The surface this nanobody covers is largely helical, mixing charged side chains with small polar and hydrophobic ones. It belongs to a DNA alkylation repair protein from Anaerococcus, possibly a single domain of it.

Target sequence: MFEIEEIENIFKNNANPPRAEKMAAYMRNKFDFYGIPAGKRSELTKPFLKEAKKEGAINWQLLTDLFSHNYREINYLGLDLLKTQSKLLSLSDFERLVGLASLRPWWDTIDNIDTIIGSLGLTNKDFEKKITTLARSENFWLRRIAIGHQRKYKEKTNTDILAKIIKINLSVTCKDKDEEFFIAKAIGWALREYSKTNPDWVRNFLTVENNRLPRLSTREASKYL

Starting nanobody: QVQLVETGGGLVQAGGSLRLSCAASGSTGLILEMGWFRQAPGKEREFVATIFIKLGLTYYADSVKGRFTISRDNGKNMVYLQMHSLKPEDTAIYYCAANMDYLGEDEEEPFYWGQGTQVTVSS

Predicted structure:
Amino acid sequence: MFEIEEIENIFKNNANPPRAEKMAAYMRNKFDFYGIPAGKRSELTKPFLKEAKKEGAINWQLLTDLFSHNYREINYLGLDLLKTQSKLLSLSDFERLVGLASLRPWWDTIDNIDTIIGSLGLTNKDFEKKITTLARSENFWLRRIAIGHQRKYKEKTNTDILAKIIKINLSVTCKDKDEEFFIAKAIGWALREYSKTNPDWVRNFLTVENNRLPRLSTREASKYL
Amino acid sequence: QVQLVETGGGLVQAGGSLRLSCAASGSTGLILEMGWFRQAPGKEREFVATIFIKLGLTYYADSVKGRFTISRDNGKNMVYLQMHSLKPEDTAIYYCAANMDYLGEDEEEPFYWGQGTQVTVSS
């Protein structure tokens, strides 16, 4: 069990302001960074994650504090902790996971938590209703989670759900160019990943939906076809 | 290393038709899509049309939809832009462009560009 203050002290002691500036710029200056590269951060946090792996329950308040922290590397520790304890998750945790994803959303955290949420769908019949509801969210980051949740399913992909969620998001009028870009990329990426398993299904989907698919989605989806 | 050569530009009356051709040579097996952009004097280069070479899927700018048709030949080394109902606003240098297979995370993968061909539509 660790306290956030202990982690903050470790990260402050390993900060690199010039690197922090570059890391922040890469994320469009939306977040503050200590400047700790992923490899170094993994080394610094390994003892805490090893102890967390032994725990029998998820500390949701700690996760909330990590995901809402002002420094982005602390948000990344929240992701690592959640991944380490992911076998403790059940479908009843769906709304709490969505809550974490919503705290400081950007592609770097969303594109990790989406497959964690997706792991709940491999073993739970009631998951389909929850993920379909998420696909209709006013928050496009949550729609992106829904689009991408099957990226690791391979042969277990439910193509009816994949098609349904994508079609829902082809019918949505995007509020701005950022939403348009990230949703189009999410669609393209989901299709690209599935094309590694069932390229004929993806070719057919691209052909049938060509009139509605953004060019960016088609470009991303067709890279291995 | 892909080379693109445009042909078919020229002067045409409003309402007329013109067909642009683009021949690709070199490492053409890596081409994901080919298409056309145009640039009028004093304006930024703008997208016109594109075709995904292997799948034949097409996309058009709203300003040309219904009037222009992009196509490819059976060898997949030639791309055509058939232009109908031309307007003076279509006057521009038309560039053939090719986008390669995904090589990284960068949205702006290197395009290969042709030298451009002038299309002038007189009223």
């Amino acid at each position: 069990m660790f306290e956030i203050e202990e982690i903050e002290n470790i990260f402050k002691n390993n900060a690199n302001p010039p690197r922090a500036e570059k890391m922040a710029a890469y994320m469009r200056n939306k977040f503050d960074f200590y400047g700790i590269p992923a490899g170094k951060r993994s080394e610094l946090t390994k003892p805490f994650l090893k102890e967390a792996k032994k725990e029998g329950a998820i500390n949701w308040q700690l996760l909330t504090d990590l995901f809402s922290h002002n420094y982005r590397e602390i948000n990344y520790l929240g992701l690592d902790l959640l991944k380490t304890q992911s076998k403790l998750l059940s479908l009843s945790d769906f709304e709490r996971l969505v809550g974490l994803a919503s705290l400081r959303p950007w592609w770097d955290t969303i594109d990790n938590i989406d497959t964690i949420i997706g792991s709940l769908g491999l073993t739970n019949k009631d998951f389909e209703k929850k993920i379909t509801t998420l696909a209709r969210s006013e928050n496009f980051w949550l729609r992106r989670i829904a689009i991408g949740h099957q990226r690791k399913y391979k042969e277990k992909t439910n193509t009816d759900i994949l098609a349904k969620i994508i079609k829902i998001n082809l019918s949505v009028t995007c509020k701005d160019k950022d939403e348009e870009f990230f949703i189009a990329k999410a669609i393209g990426w989901a299709l690209r990943e599935y094309s590694k398993t069932n390229p004929d299904w993806v070719r057919n989907f691209l052909t049938v939906e060509n009139n509605r698919l953004p060019r960016l989605s088609t470009r991303e989806a067709s890279k291995y076809l | 290393q892909v080379q693109l050569v445009e042909t078919g530009g020229g002067l045409v009356q409003a309402g007329g038709s013109l067909r642009l051709s683009c021949a690709a040579s070199g490492s053409t097996g890596l081409i994901l899509e080919m298409g056309w952009f145009r640039q009028a004097p004093g304006k930024e280069r703008e997208f016109v049309a594109t075709i995904f070479i292997k799948l034949g899927l097409t996309y058009y700018a709203d300003s040309v939809k219904g009037r222009f048709t992009i196509s490819r030949d059976n060898g997949k080394n030639m791309v055509y832009l058939q232009m109908h109902s031309l307007k003076p606003e279509d006057t521009a240098i038309y560039y053939c462009a090719a986008n390669m297979d995904y090589l990284g995370e960068d949205e702006e993968e290197p395009f290969y560009w042709g030298q451009g061909t002038q299309v002038t539509v007189s009223s």

All structures and effects on binding here are computational judgments of a predicted interface, not measurements. Numbering runs sequentially along each chain, without an antibody scheme. Each mutant is made from and compared with the working design, the best so far, and CDR1 to CDR3 are the binder's recognition loops.

## Mutant 1

Q: What happens when K54L removes a positive charge from CDR2?

A: The result is a large predicted loss. Binder Lys54 only grazes target Leu225, yet with leucine the nanobody cannot be placed confidently. So faint a contact does not explain the loss. Lysine stays.

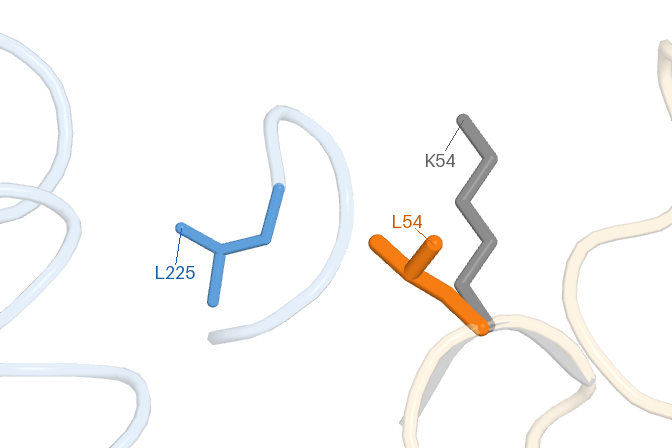
K54L is shown near target Leu225, with the old side chain gray, the new one orange and the target blue. In every panel, a dashed line is a polar contact in that particular model; the discussion ignores those that don't recur across predictions.

## Mutant 2

Q: How does L57M, a hydrophobic exchange in CDR2, fare?

A: The modelled interface deteriorates sharply. Binder Leu57 rests against target Leu206, Thr207 and Asn210, whereas methionine yields no reliable pose. This patch may prefer a compact, branched side chain to a flexible one. Leucine is retained.

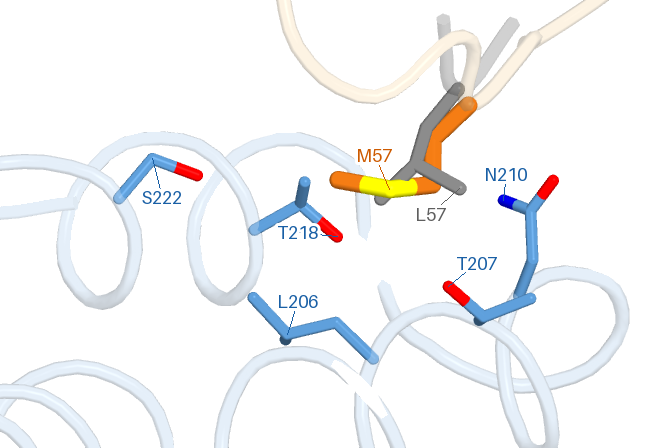
L57M is shown among target Leu206, Thr207 and Asn210.

## Mutant 3

Q: What follows when F52Q replaces a CDR2 ring with an amide?

A: It is predicted to be very harmful. Binder Phe52 lies against target Arg215, Thr218 and Arg219, and the glutamine mutant has no dependable placement. The arginines' hydrocarbon stems probably favor a nonpolar neighbor. The substitution is dropped.

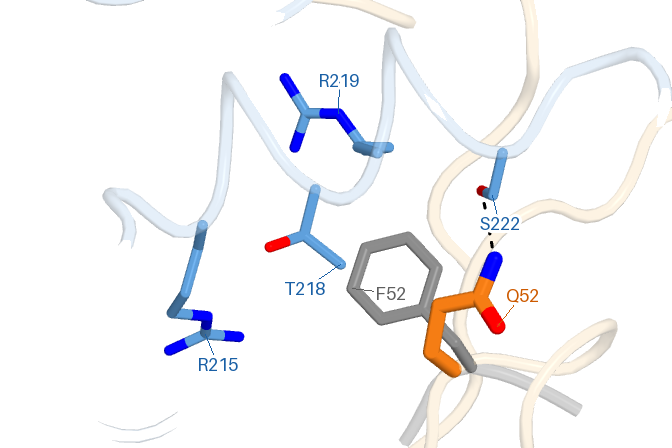
F52Q is shown beside target Arg215, Thr218 and Arg219.

## Mutant 4

Q: What does E107P do by putting proline into CDR3?

A: It is predicted to be harmless, with no clear gain. Binder Glu107 has no consistent partner, while Pro107 forms a backbone hydrogen bond to target Arg219. An extra bond need not make a better design, and glutamate stays.

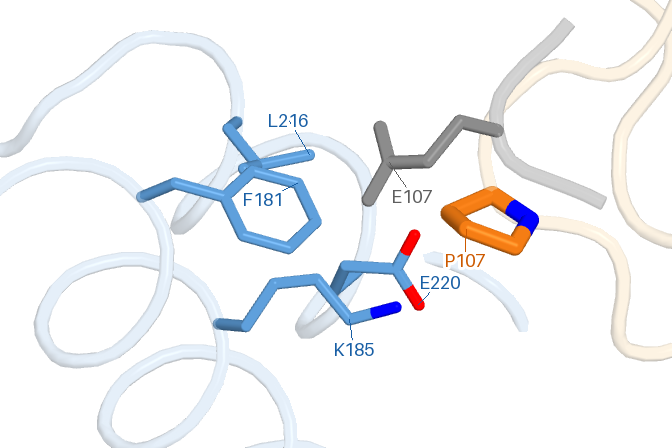
E107P is shown with target Phe181, Lys185, Leu216 and Glu220.

## Mutant 5

Q: How do E33S, L55K and N99Q, one in each loop, behave together?

A: They bring a large predicted loss and are discarded. In the working design, binder Glu33 forms a salt bridge with target Arg215, binder Leu55 leans on target Arg203, and binder Asn99 hydrogen-bonds to target Arg219. The mutant's pose is uncertain. Removing an acid and adding a base near arginines may be unfavorable, but no substitution is isolated.

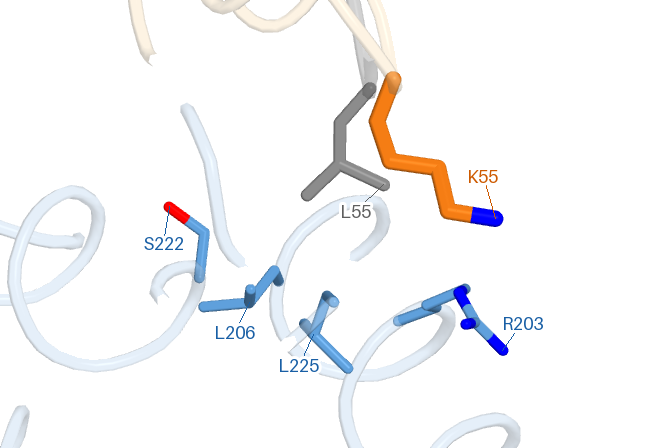
L55K is shown near target Arg203, Leu206, Ser222 and Leu225.

## Mutant 6

Q: What comes of D106H, which trades a CDR3 acid for histidine?

A: The modelled interface improves, and this mutant becomes the working design. Neither Asp106 nor His106 of the binder holds a steady contact with the target here, so the contacts leave the gain unexplained.

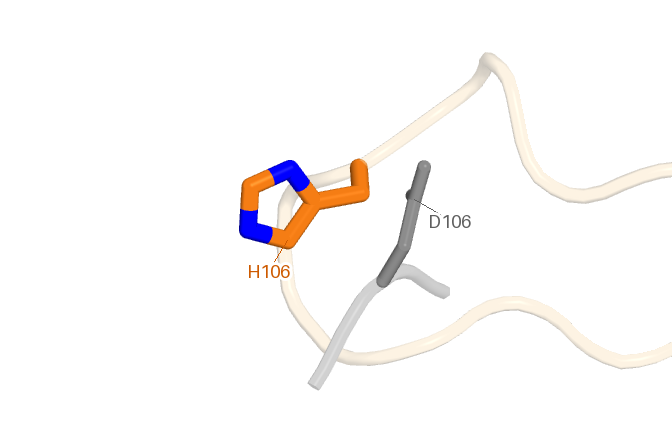
D106H is shown with no target residue close enough to be drawn.

## Mutant 7

Q: What is the effect of L57I in CDR2 with N99I and M100L in CDR3?

A: The set is predicted to be very harmful and is not kept. Binder Ile57 still meets target Leu206 and Asn210 but trades Thr207 for Thr218. Binder Ile99 presses on target Arg219, which the asparagine now only brushes, while position 100 loses its backbone hydrogen bond to target Arg215.

Elsewhere, binder Leu32 leaves target Arg219 and Ser222, and binder Tyr59 loses its bond to target Asn210. These losses may outweigh a new salt bridge from binder Glu105 to target Arg192.

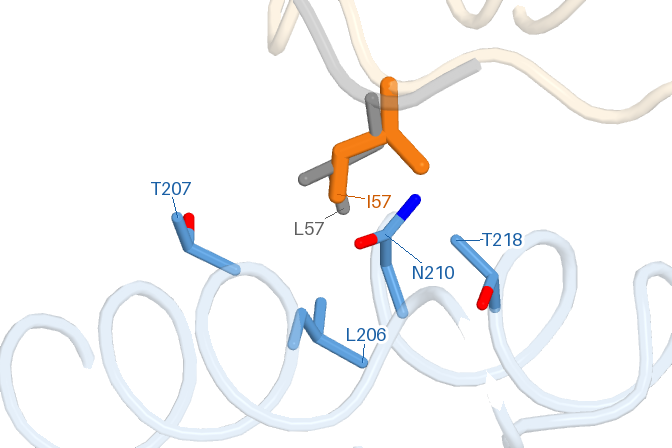
L57I is shown among target Leu206, Thr207, Asn210 and Thr218.

## Mutant 8

Q: How does shortening a CDR2 side chain with L55V turn out?

A: A large predicted loss follows, so leucine remains. Binder residue 55 moves from target Arg203 to Ser222 and Leu225 as the pose shifts. CDR3 gains hydrogen bonds to target Arg219, Lys185 and Arg144, but binder Leu32 loses target Ser222. With these neighbors, valine seems to encourage a poorer overall fit.

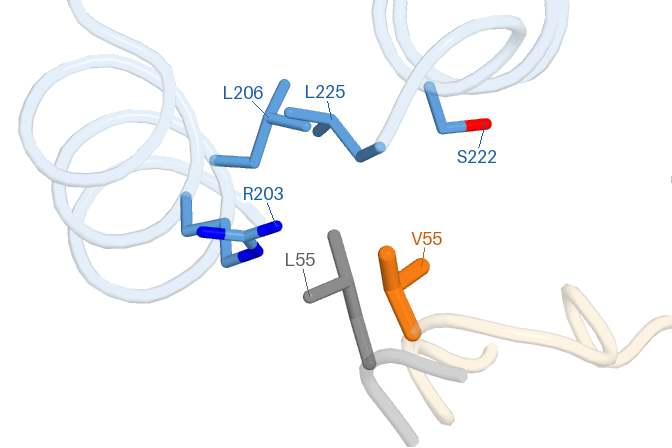
L55V is shown with target Arg203, Leu206, Ser222 and Leu225.

## Mutant 9

Q: What about L57Y and T58S in CDR2, plus D101E in CDR3?

A: The modelled interface deteriorates greatly, leaving no trustworthy pose. Beforehand, binder Thr58 and Asp101 merely skim target Asn210 and Lys223, respectively, while binder Leu57 sits against target Leu206, Thr207 and Asn210. Tyrosine might crowd that patch, though the effects cannot be separated. None is carried forward.

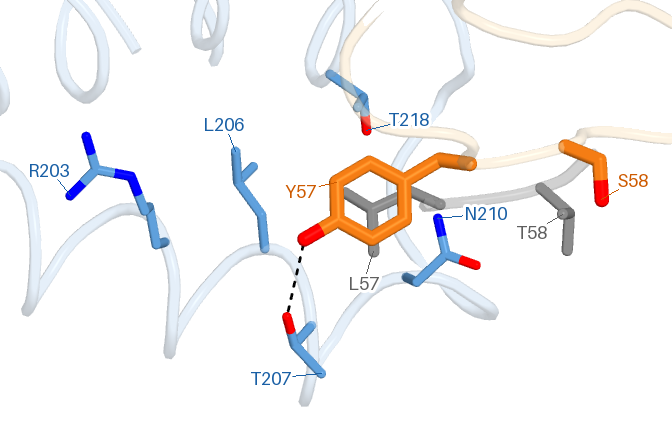
L57Y and T58S are shown near target Leu206, Thr207 and Asn210.

## Mutant 10

Q: What if L57I and N99I are joined by L32T in CDR1?

A: This is a large predicted loss, and the working design stands. Binder Thr32 hydrogen-bonds to target Arg219, replacing leucine's packing across Arg219, Ser222 and Lys223. In the shifted pose, binder Ile57 meets only target Thr218, and binder Ile99 meets target Arg219.

Binder Asp101 gains a salt bridge to target Lys223, and binder Tyr102 bonds to target Glu220. The new polar contacts apparently cannot make up for the lost packing.

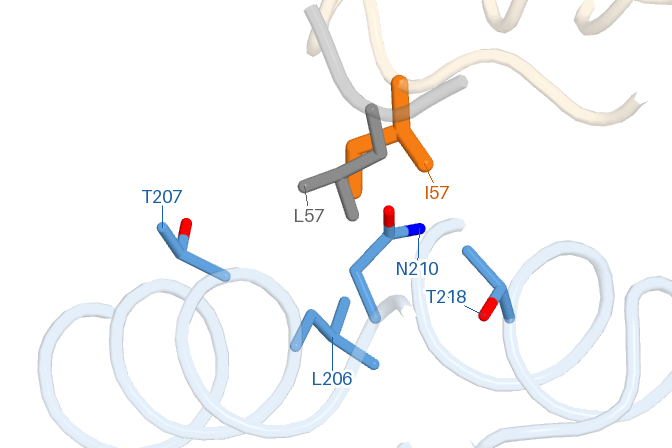
L57I is shown beside target Leu206, Thr207, Asn210 and Thr218.

## Mutant 11

Q: How does the design respond to Y59N in CDR2?

A: The substitution is predicted to be harmful. Binder Tyr59 lies along target Leu213, Pro214, Arg215 and Thr218, hydrogen-bonding to Asn210, Thr218 and the Leu213 backbone. Asparagine scarcely reaches target Asn210, Asn211 and Arg215, and the pose moves. It is probably too small to replace the ring, so tyrosine stays.

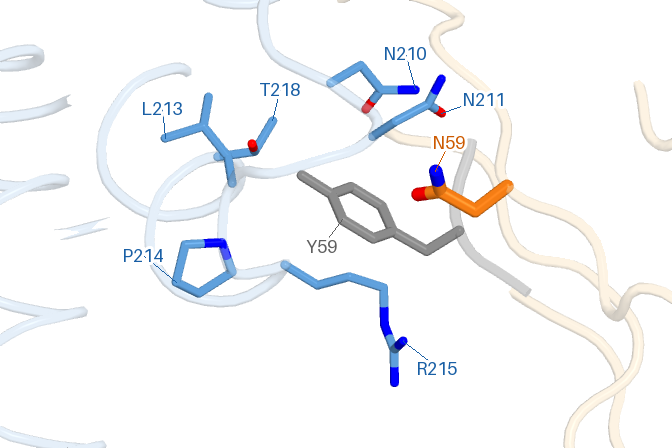
Y59N is shown with target Asn210, Leu213, Pro214, Arg215 and Thr218.

## Mutant 12

Q: What happens when F52I puts a branched aliphatic side chain into CDR2?

A: It gives a predicted gain and enters the working design. Binder Ile52 keeps only target Arg219 of the ring's partners, and the nanobody resettles. Binder Glu33 now lies against target Arg219, binder Lys54 bonds to the backbone of target Lys223, and binder Leu55 reaches target Leu206.

Binder Leu32, Leu57 and Tyr59 give up some contact. Even so, a smaller residue that stays nonpolar, unlike glutamine, may allow a better fit.

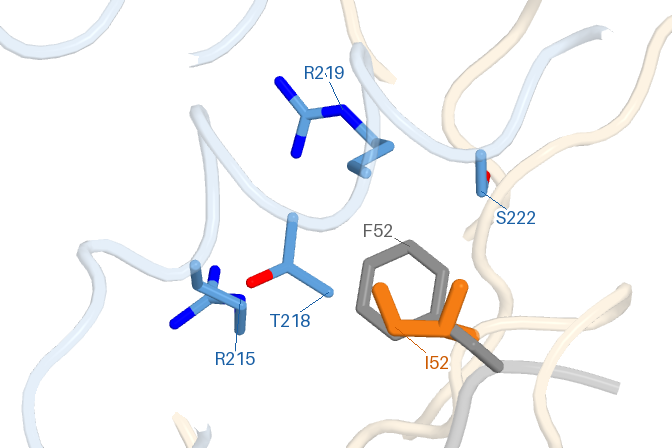
F52I is shown beside target Arg215, Thr218, Arg219 and Ser222.

## Mutant 13

Q: How do L55V and L57I in CDR2 combine with Y102G in CDR3?

A: The modelled interface improves, and all three are carried forward. Binder Val55 keeps target Ser222 and releases Leu206, which binder Ile57 picks up along with target Thr218 while retaining Asn210. Binder Gly102 gives up tyrosine's contacts with target Arg192, Glu220 and Lys223. Binder Ile52 gains target Thr218, and binder Tyr59 exchanges target Asn210 for Pro214 and the Leu213 backbone.

L55V and L57I both appear in earlier predicted losses, so their value probably depends on their neighbors. No single substitution can take the credit.

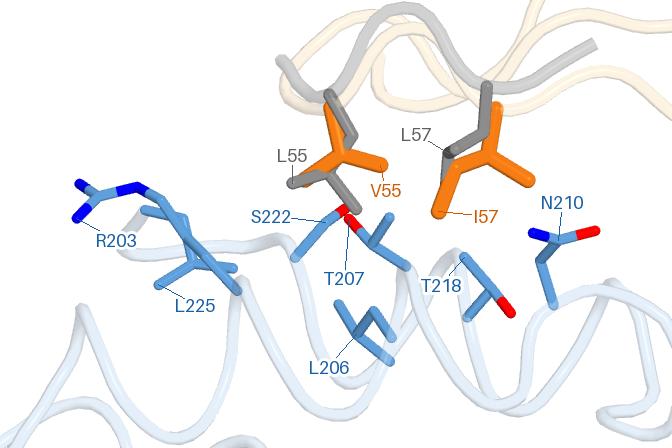
L55V and L57I are shown among target Leu206, Asn210, Thr218 and Ser222.

## Mutant 14

Q: What does reversing a CDR1 charge with E33R do?

A: It causes a large predicted loss. Binder Glu33 forms salt bridges with target Arg215 and Arg219, and the arginine mutant finds no convincing pose. Replacing attraction with repulsion is the likely cause. Glutamate is kept.

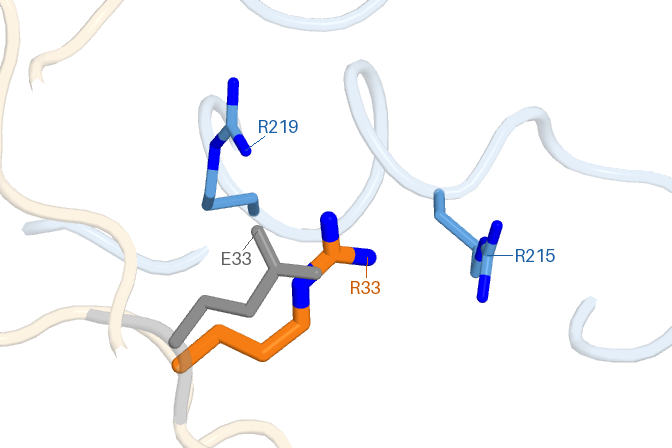
E33R is shown with target Arg215 and Arg219.

## Mutant 15

Q: What follows when Y59F removes a hydroxyl from CDR2?

A: The modelled interface holds about level, and the working design keeps tyrosine. Binder Phe59 loses the hydrogen bonds to target Leu213 and Thr218 but still covers Pro214, Arg215 and Thr218. Together with Y59N, this suggests that the ring matters more than the hydroxyl.

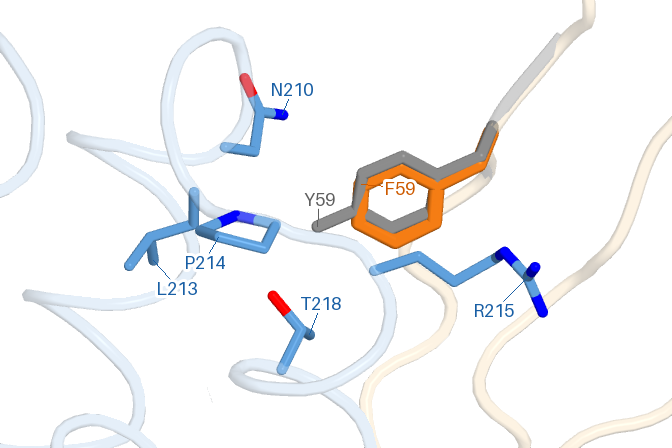
Y59F is shown beside target Leu213, Pro214, Arg215 and Thr218.

## Mutant 16

Q: How do L32Y, Y59G and D101K, spread over the three loops, fare?

A: They are predicted to be very harmful and are set aside. In the working design, binder Leu32 rests on target Arg219 and Lys223, binder Tyr59 covers the patch around target Pro214, and binder Asp101 forms a salt bridge with target Lys223. The mutant cannot be placed reliably. Added bulk, a missing ring and charge repulsion could each contribute.

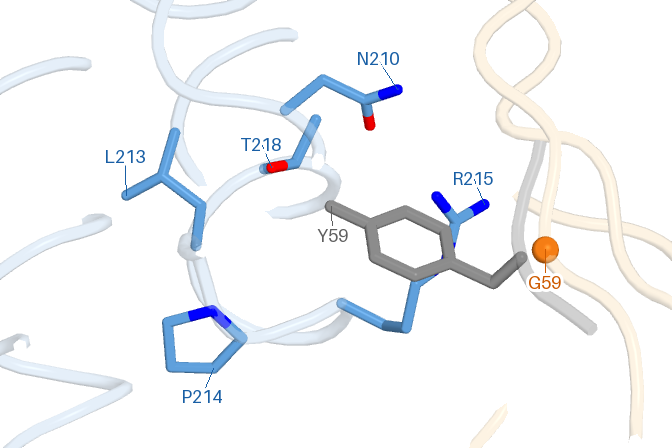
Y59G is shown near target Leu213, Pro214, Arg215 and Thr218.

## What this target wants

The best design is mutant 13, which carries F52I, L55V, L57I, Y102G and D106H. Its interface is confidently modelled and represents a large predicted gain over the start.

Final nanobody: QVQLVETGGGLVQAGGSLRLSCAASGSTGLILEMGWFRQAPGKEREFVATIIIKVGITYYADSVKGRFTISRDNGKNMVYLQMHSLKPEDTAIYYCAANMDGLGEHEEEPFYWGQGTQVTVSS

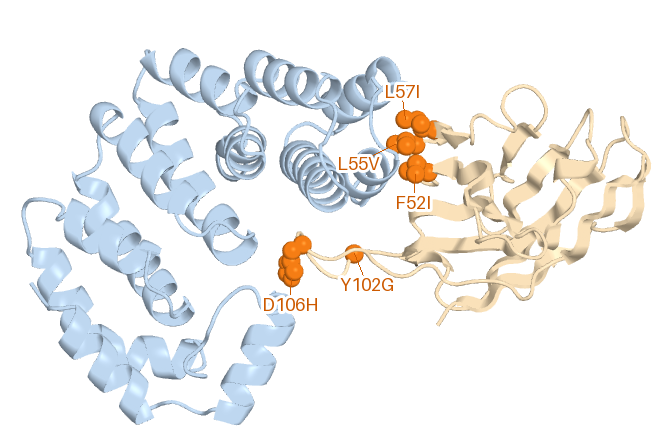
The final complex is shown with the target pale blue, the binder pale orange and side chains that differ from the start as orange spheres.

The predictions favor acids facing the target's basic residues, most clearly binder Glu33 against target Arg215 and Arg219. Binder Asp101, Glu105 and Glu109 also pair with target Lys223, Arg192 and Lys185, respectively, though none is tested alone. In the final model, binder His106 hydrogen-bonds to target Tyr26 and rests on Trp107, contacts not seen when it first appears.

In CDR2, the predictions favor an aromatic ring at 59, isoleucine at 52 and the original lysine at 54. Compact, branched residues suit 55 and 57, although valine and isoleucine there are supported only together, alongside binder Ile52 and Gly102.

They argue against a positive charge at 33, a polar amide at 52 or 59, leucine at 54 and methionine at 57. They also caution against trading nonpolar packing for extra hydrogen bonds or salt bridges.